The target is a repeat protein from Anaerostipes, possibly a single domain of it.

Target sequence: MSFNPNGGDFTPKTQTVPGGKCAVEPKEPKRKSYIFEGWYYKDENGKEQKWDFETPVHADISLKAAWKKDAGEVNGTAQKENNKIKKKETGDYS

Starting minibinder sequence: NHFLSAAQRRRNARILAILYTIRSILNRRLTRGHDRGLEGTRAYKRTRAMLYYTNDRIDAIEAA

Modelled complex:
Amino acid sequence: MSFNPNGGDFTPKTQTVPGGKCAVEPKEPKRKSYIFEGWYYKDENGKEQKWDFETPVHADISLKAAWKKDAGEVNGTAQKENNKIKKKETGDYS
Amino acid sequence: NHFLSAAQRRRNARILAILYTIRSILNRRLTRGHDRGLEGTRAYKRTRAMLYYTNDRIDAIEAA
């Protein structure tokens, strides 16, 4: 079982899960201004499904982090922790 | 998804490929730092800032 953090700040270690055992849910990555919505895979029909870590693993599977843009309420420190690399050209960003 | 020319879309695709490569390299460095408990170091925090900047550039291009 492998993990694609899809812009998250670290990659969980690949797990070798014995057939019929459950994978350990890894520490979730973080992505600034996004909410983590879980680990997803494509089923046999090509549809994205959320992985349930209580599900026994029977095959190699690749999971991808899903992110939803935080719709406007950022914790009050986000504007101060925002690395202002881009802002040096814009002048006023507020 | 609107008035970008075909040439502009090809240029954006090349830039995105570079940015995704940079993001992958930065993520690998952060992953090593995370696994070693180095999240509080200046080097780790600088690398994380670079990842966030790279994400911002990707987001801006994909929104165009």
């Amino acid at each position: 079982m492998s993990f694609n953090p899809n812009g998250g700040d670290f990659t969980p270690k690949t797990q070798t899960v014995p057939g019929g055992k459950c994978a350990v849910e890894p520490k979730e990555p973080k992505r600034k201004s996004y909410i983590f919505e879980g680990w997803y895979y494509k089923d046999e029909n090509g549809k994205e499904q959320k992985w349930d870590f209580e599900t026994p693993v029977h095959a190699d599977i690749s999971l991808k982090a899903a992110w939803k843009k935080d719709a406007g309420e950022v914790n009050g420190t986000a504007q101060k922790e925002n690395n202002k690399i881009k802002k040096k050209e814009t002048g006023d960003y507020s | 998804n609107h008035f970008l020319s075909a040439a502009q879309r090809r240029r954006n695709a090349r830039i995105l490929a570079i940015l995704y490569t940079i993001r992958s390299i930065l993520n690998r460095r952060l992953t090593r730092g995370h696994d070693r408990g180095l999240e509080g170091t200046r080097a780790y925090k600088r690398t994380r800032a670079m990842l966030y900047y790279t994400n911002d550039r990707i987001d801006a291009i994909e929104a165009a």

All structures and binding effects described here are computed, and none has been measured.

The first mutant, Tyr44Glu/Leu51Ala, alters helix 2 of the starting binder, which serves as the template (the best design so far). Tyr44 grazes target Asp9, and Leu51 packs against the same residue. The predicted outcome is a loss of binding. The mutant cannot be placed reliably on the target. Alanine may leave a gap beside Asp9 and glutamate may repel it, but the two effects are not separated.

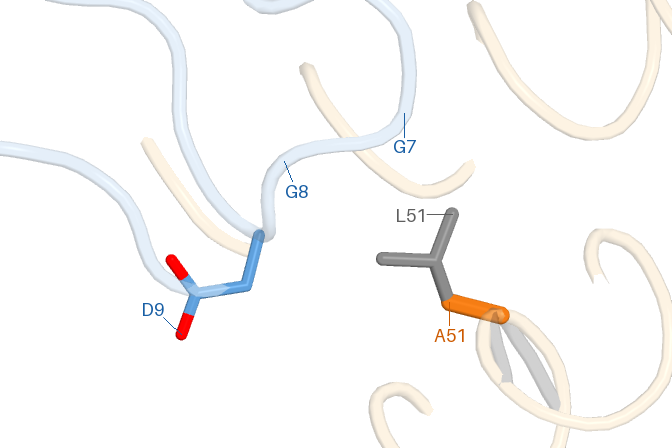
Leu51Ala near target Gly7, Gly8 and Asp9, with the old side chain in gray, the new one in orange and target residues in blue. In every panel, a dashed line is a polar contact in that particular model; the description keeps to bonds found in a majority of the models.

Lys45Glu reverses the charge of a helix 2 residue that has no lasting contact with the target. This mutant is predicted to associate about as readily as the template, which is retained. Glu45 also stays clear of the target. The pose shifts, and binder Arg48 forms a salt bridge with target Asp9 while approaching the positive target Lys30, so attraction and repulsion may roughly cancel.

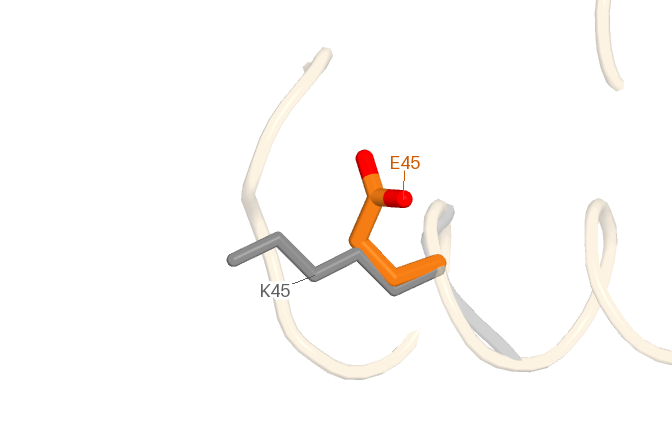
Lys45Glu, with no target residue near enough to be drawn.

Asn27Gln/Ala49Asp changes both helices. Asn27, in helix 1, hydrogen-bonds to the target's Gly8 backbone and Thr11 and rests against Phe10, whereas Ala49 has no stable contact. The pair can be regarded as a downgrade to predicted binding. No dependable pose emerges. Glutamine keeps the amide but extends it by one carbon, which may misalign the hydrogen bonds; Asp49 could also contribute.

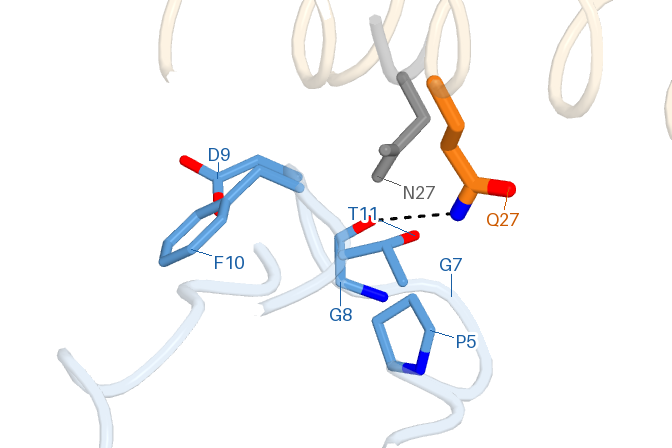
Asn27Gln beside target Pro5 and the stretch from Gly7 to Thr11.

In Thr31Leu/Tyr52Gln, the binder gives up a helix 1 threonine that packs against target Thr11 and hydrogen-bonds to its backbone, and a helix 2 tyrosine that lies against target Lys32. Introduced together, the replacements are a setback for modelled binding. The position of the binder becomes uncertain. Leucine has no hydroxyl to offer the backbone, a plausible cause, although the change at position 52 is not excluded.

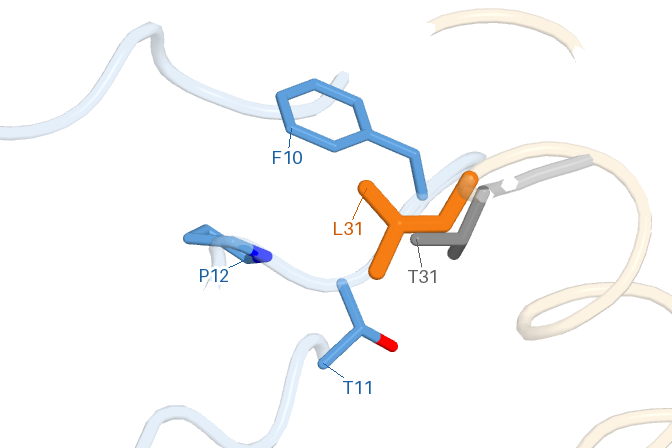
Thr31Leu with target Phe10, Thr11 and Pro12.

Asn27Val/Thr31Glu replaces the helix 1 residues that hydrogen-bond to the target loop at Gly8 and Thr11. It is expected to lower affinity, and it yields no trustworthy complex. A valine side chain cannot form hydrogen bonds, and glutamate is longer than threonine and normally cannot donate one. Either could disrupt the fit to the exposed backbone.

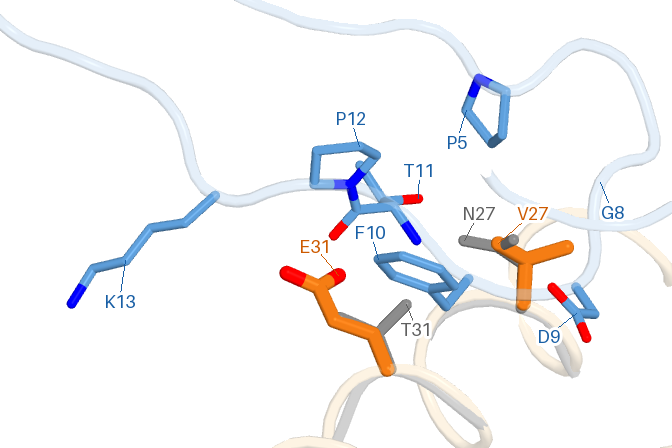
Asn27Val/Thr31Glu alongside target Pro5 and the stretch from Gly8 to Lys13.

Arg23Ser/Leu30Tyr also lies in helix 1. Binder Arg23 packs against target Gly7, close to the like charge of target Arg31, and binder Leu30 touches target Asp9. In the calculations, the pair appears to compromise binding. The binding mode is unresolved. Serine may be too short to cover Gly7, or tyrosine too bulky beside Asp9, and any relief of charge repulsion seems insufficient to compensate.

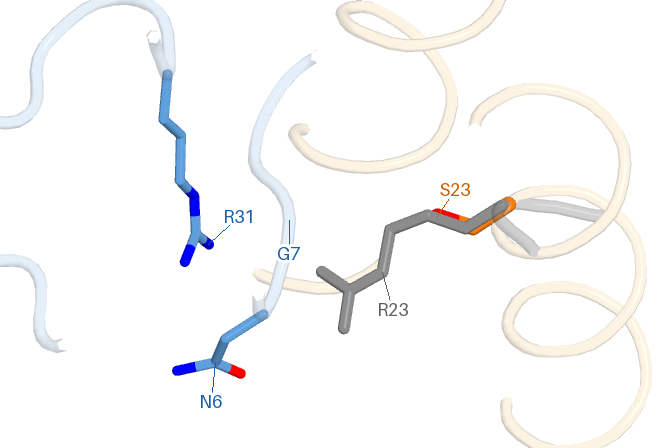
Arg23Ser with target Asn6, Gly7 and Arg31.

Asn27Gln/Thr31Ser makes conservative replacements at the binder positions hydrogen-bonded to target Gly8 and Thr11. The computed result is a loss of binding, without a reliable pose. Both polar groups survive, but the amide moves outward and the threonine methyl disappears. This suggests that shape matters here as well as polarity, though neither replacement is tested alone.

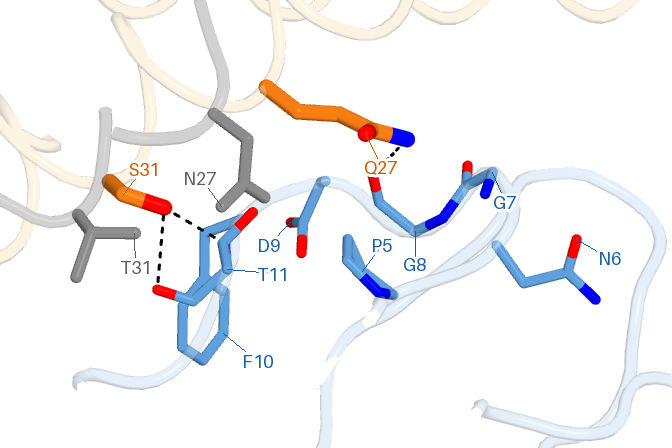
Asn27Gln/Thr31Ser against the target stretch from Pro5 to Thr11.

Arg28Ala/Arg48Leu removes a positive charge from each helix. Arg28 has no persistent target contact, and Arg48 only brushes target Asp9. The mutant is predicted to associate more readily than the template, and takes its place. The pose shifts, but Ala28 remains out of contact and Leu48 still only skims Asp9, so these contacts do not explain the gain. A less positive binder may be better suited to the target's Lys30, Arg31 and Lys32.

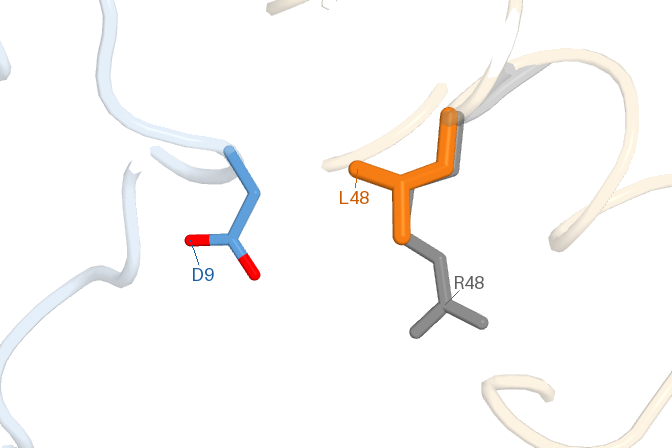
Arg48Leu beside target Asp9.

Tyr52Asp replaces a helix 2 ring that, in the current template, packs against target Arg31 and Lys32. It can be viewed as an upgrade to predicted binding and is carried forward. Asp52 keeps the contact with Lys32 and loses that with Arg31. No salt bridge is seen, but a negative charge next to this basic patch is probably worth more than the aromatic surface it replaces.

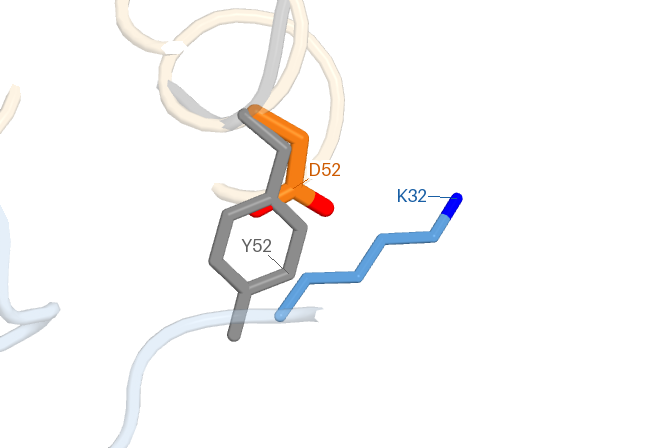
Tyr52Asp beside target Lys32.

Thr21Arg/Asp56Glu changes a residue in each helix, neither in regular contact with the target. In this binder, the pair is an improvement for computed binding, and the mutant becomes the template. The new side chains form no stable contacts either, leaving the gain unexplained by the interface. Arginine and glutamate favor helices more than threonine and aspartate do, which may help. The added arginine also argues against overall charge being the only consideration.

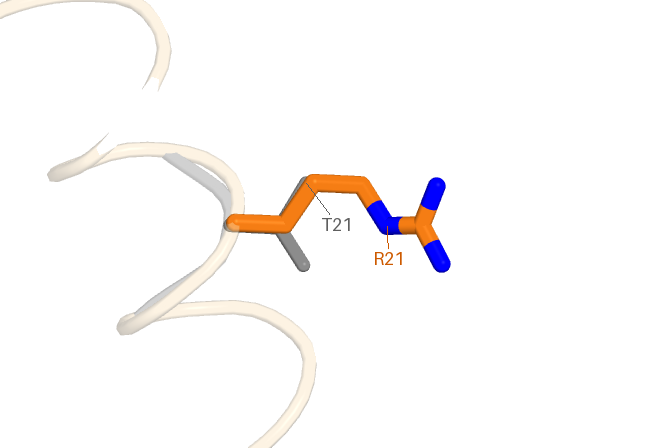
Thr21Arg, with no target residue within drawing distance.

Arg23Gln/Asp35Glu alters helix 1, where Arg23 covers target Gly7 near target Arg31, and Asp35 now forms a salt bridge with target Lys13. The mutant is expected to lower affinity sharply. Gln23 still packs against Gly7, but Glu35 only grazes Lys13, and binder Asn27 loses a hydrogen bond to the target Asp9 backbone. Binder Asn27 and His34 gain packing against target Phe10 and Lys27, respectively. The lost polar contacts may outweigh this packing and the removal of repulsion, though neither replacement can be singled out.

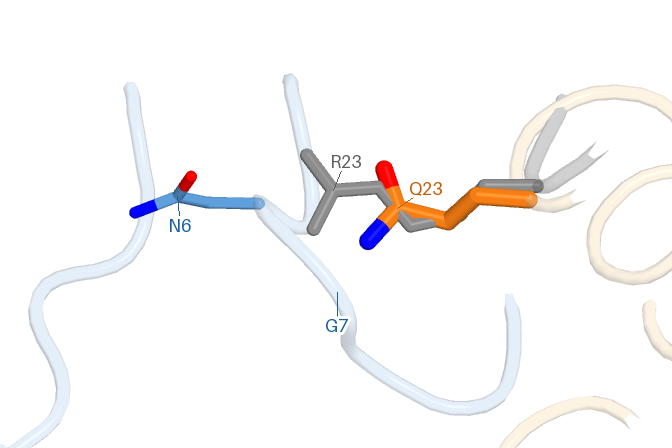
Arg23Gln with target Asn6 and Gly7.

Asp52Gly removes the binder side chain that rests against target Lys32. According to the modelling, it appears to weaken binding. Gly52 makes no lasting contact, and binder Leu51 loses its packing against target Asp9. The earlier benefit of aspartate therefore seems to involve more than removing a bulky ring. Glycine lacks the charge and may also loosen helix 2.

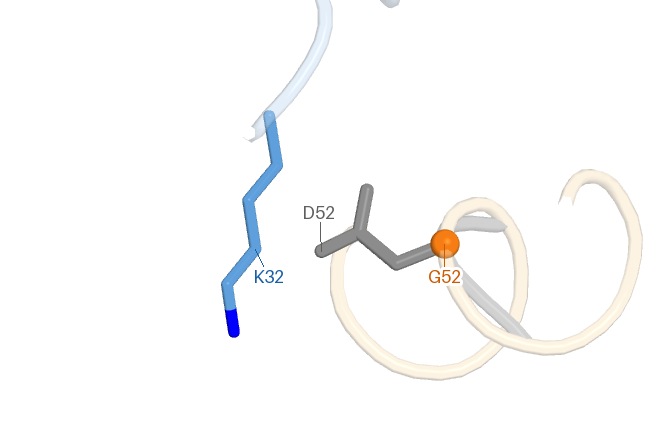
Asp52Gly beside target Lys32.

Lys45Glu/Asp52Tyr combines a charge reversal at a noncontacting binder position with the return of tyrosine in place of the aspartate that touches target Lys32. The predicted outcome is a large loss of binding. Glu45 stays off the target, while Tyr52 again packs against target Arg31 and Lys32. Binder Thr31 loses contact with target Phe10, and binder Asp35 loses its salt bridge to target Lys13. Since Lys45Glu alone was about neutral in the starting design, and aspartate has already outperformed tyrosine, position 52 is the likelier cause.

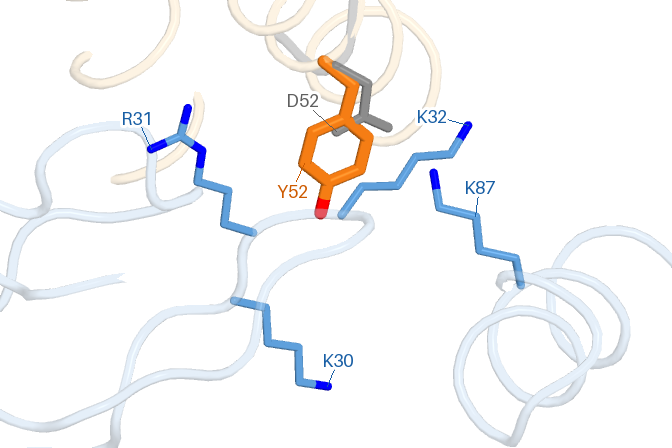
Asp52Tyr with target Lys30, Arg31, Lys32 and Lys87.

Asp59Gln neutralizes a helix 2 residue that forms a salt bridge with target Arg31 and a hydrogen bond with Tyr34, on a target strand. The mutant is predicted to associate far less readily than the template. It has no well-defined pose. Glutamine can hydrogen-bond, but it is longer and uncharged, so this single replacement points to the short carboxylate as an anchor.

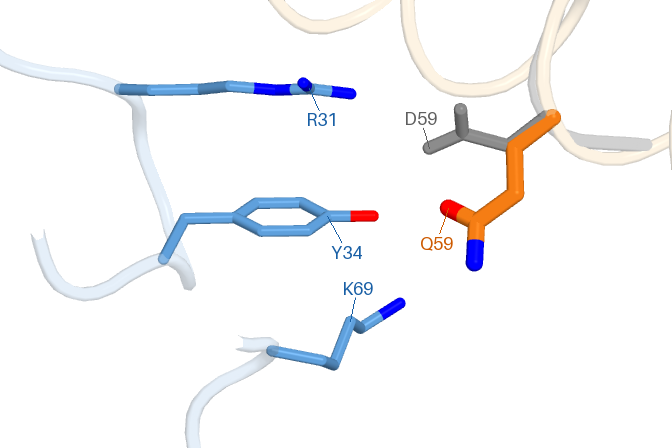
Asp59Gln with target Arg31, Tyr34 and Lys69.

Leu51Arg puts a long, positive side chain in place of the helix 2 leucine that packs against target Asp9. It amounts to a severe downgrade in predicted binding, and the binder cannot be positioned with confidence. Although arginine might in principle pair with Asp9, target Lys30 and Arg31 are also nearby. Together with the earlier alanine-containing mutant, this suggests a need for a medium-sized nonpolar residue.

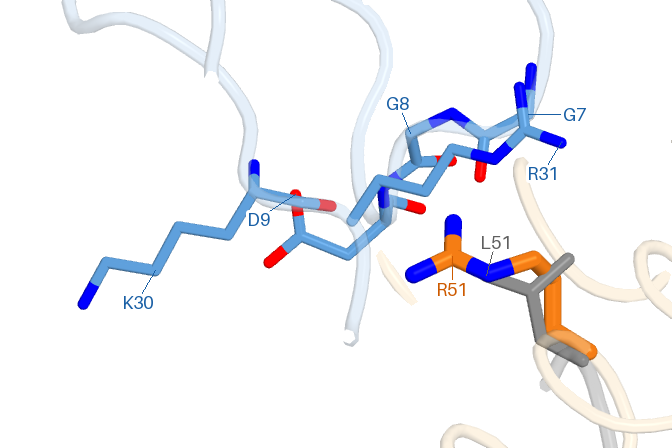
Leu51Arg among target Gly7, Gly8, Asp9, Lys30 and Arg31.

Asn27Val/His34Trp changes helix 1. In this template, Asn27 hydrogen-bonds to target Thr11 and to the backbone of Gly8 and Asp9, while His34 lies against target Phe10. Introduced into the binder, the pair is a major setback for computed binding. No credible pose is obtained. Loss of the amide is a likely factor, consistent with the other Asn27 mutants, and the larger tryptophan ring may add crowding.

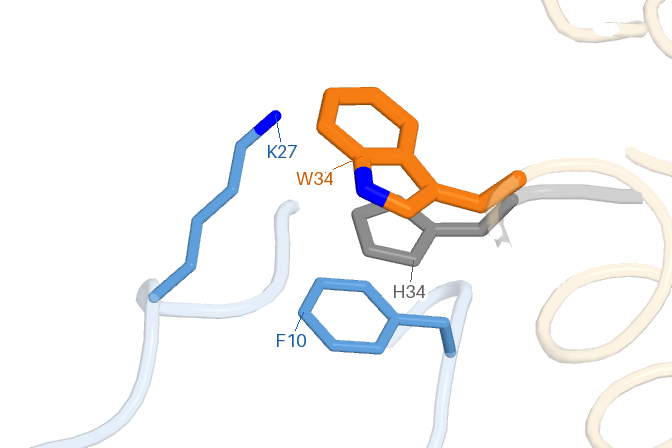
His34Trp with target Phe10 and Lys27.

Lys45Glu/Leu48Phe alters helix 2, where Lys45 has no stable contact and Leu48 lightly touches target Asp9. It is expected to raise affinity, and both replacements are kept. Phe48 packs against target Asp9, Lys30, Arg31 and Lys32, and binder Tyr44 gains a hydrogen bond to Asp9, although the bridge from binder Asp35 to target Lys13 is lost. Glu45 remains out of contact and was about neutral alone in the starting design. The ring is thus the more probable source of the gain, presumably by filling space between the two target loops without adding positive charge.

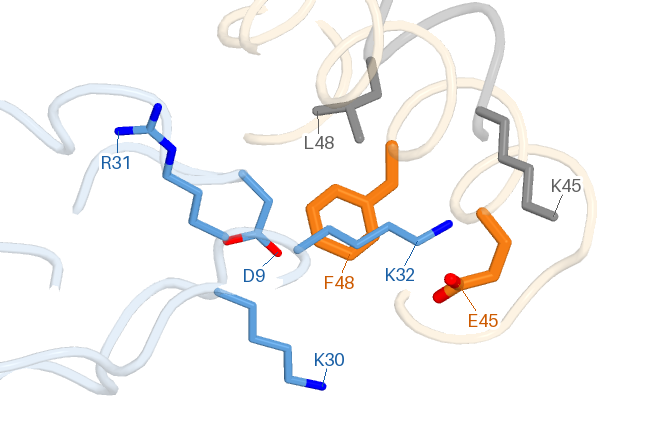
Leu48Phe/Lys45Glu with target Asp9, Lys30, Arg31 and Lys32.

The best design overall is Thr21Arg/Arg28Ala/Lys45Glu/Arg48Phe/Tyr52Asp/Asp56Glu. It has a confidently modelled interface and is predicted to bind far better than the starting design.

Final sequence: NHFLSAAQRRRNARILAILYRIRSILNARLTRGHDRGLEGTRAYERTFAMLDYTNERIDAIEAA

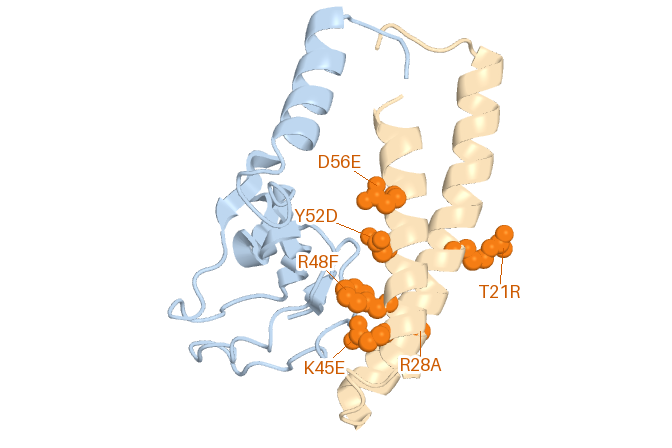
The whole final complex, with the target in pale blue, the binder in pale orange and side chains that differ from the start as orange spheres.

The predictions favor a binder that fits closely along the target loop from Gly7 to Thr11. Short polar side chains suit its exposed backbone: binder Asn27 bonds to the backbone at Asp9, Thr31 at Thr11 and Asn55 at Gly7. Binder Leu30 and Leu51 pack around target Asp9, and Tyr44 offers it a hydroxyl. Binder Arg23 covers target Gly7, and His34 meets Phe10. Of these positions, only Leu51 is varied alone and Asn55 is never varied, so the individual requirements are less certain than the overall pattern.

At the target's basic patch, Lys30 to Lys32, the predictions favor acidic and aromatic binder residues in specific places: aspartate at 59 for Arg31 and nearby Tyr34, aspartate at 52 beside Lys32, and probably phenylalanine at 48 to span the gap to Asp9. Binder Glu39 adds a salt bridge to target Lys27, though its value is untested, whereas the bridge to target Lys13 appears dispensable. The changes to avoid, on these predictions, are neutralizing Asp59, placing arginine at 51, using glycine or tyrosine at 52, and altering Asn27 or Thr31, where even mutants with conservative replacements fare worse.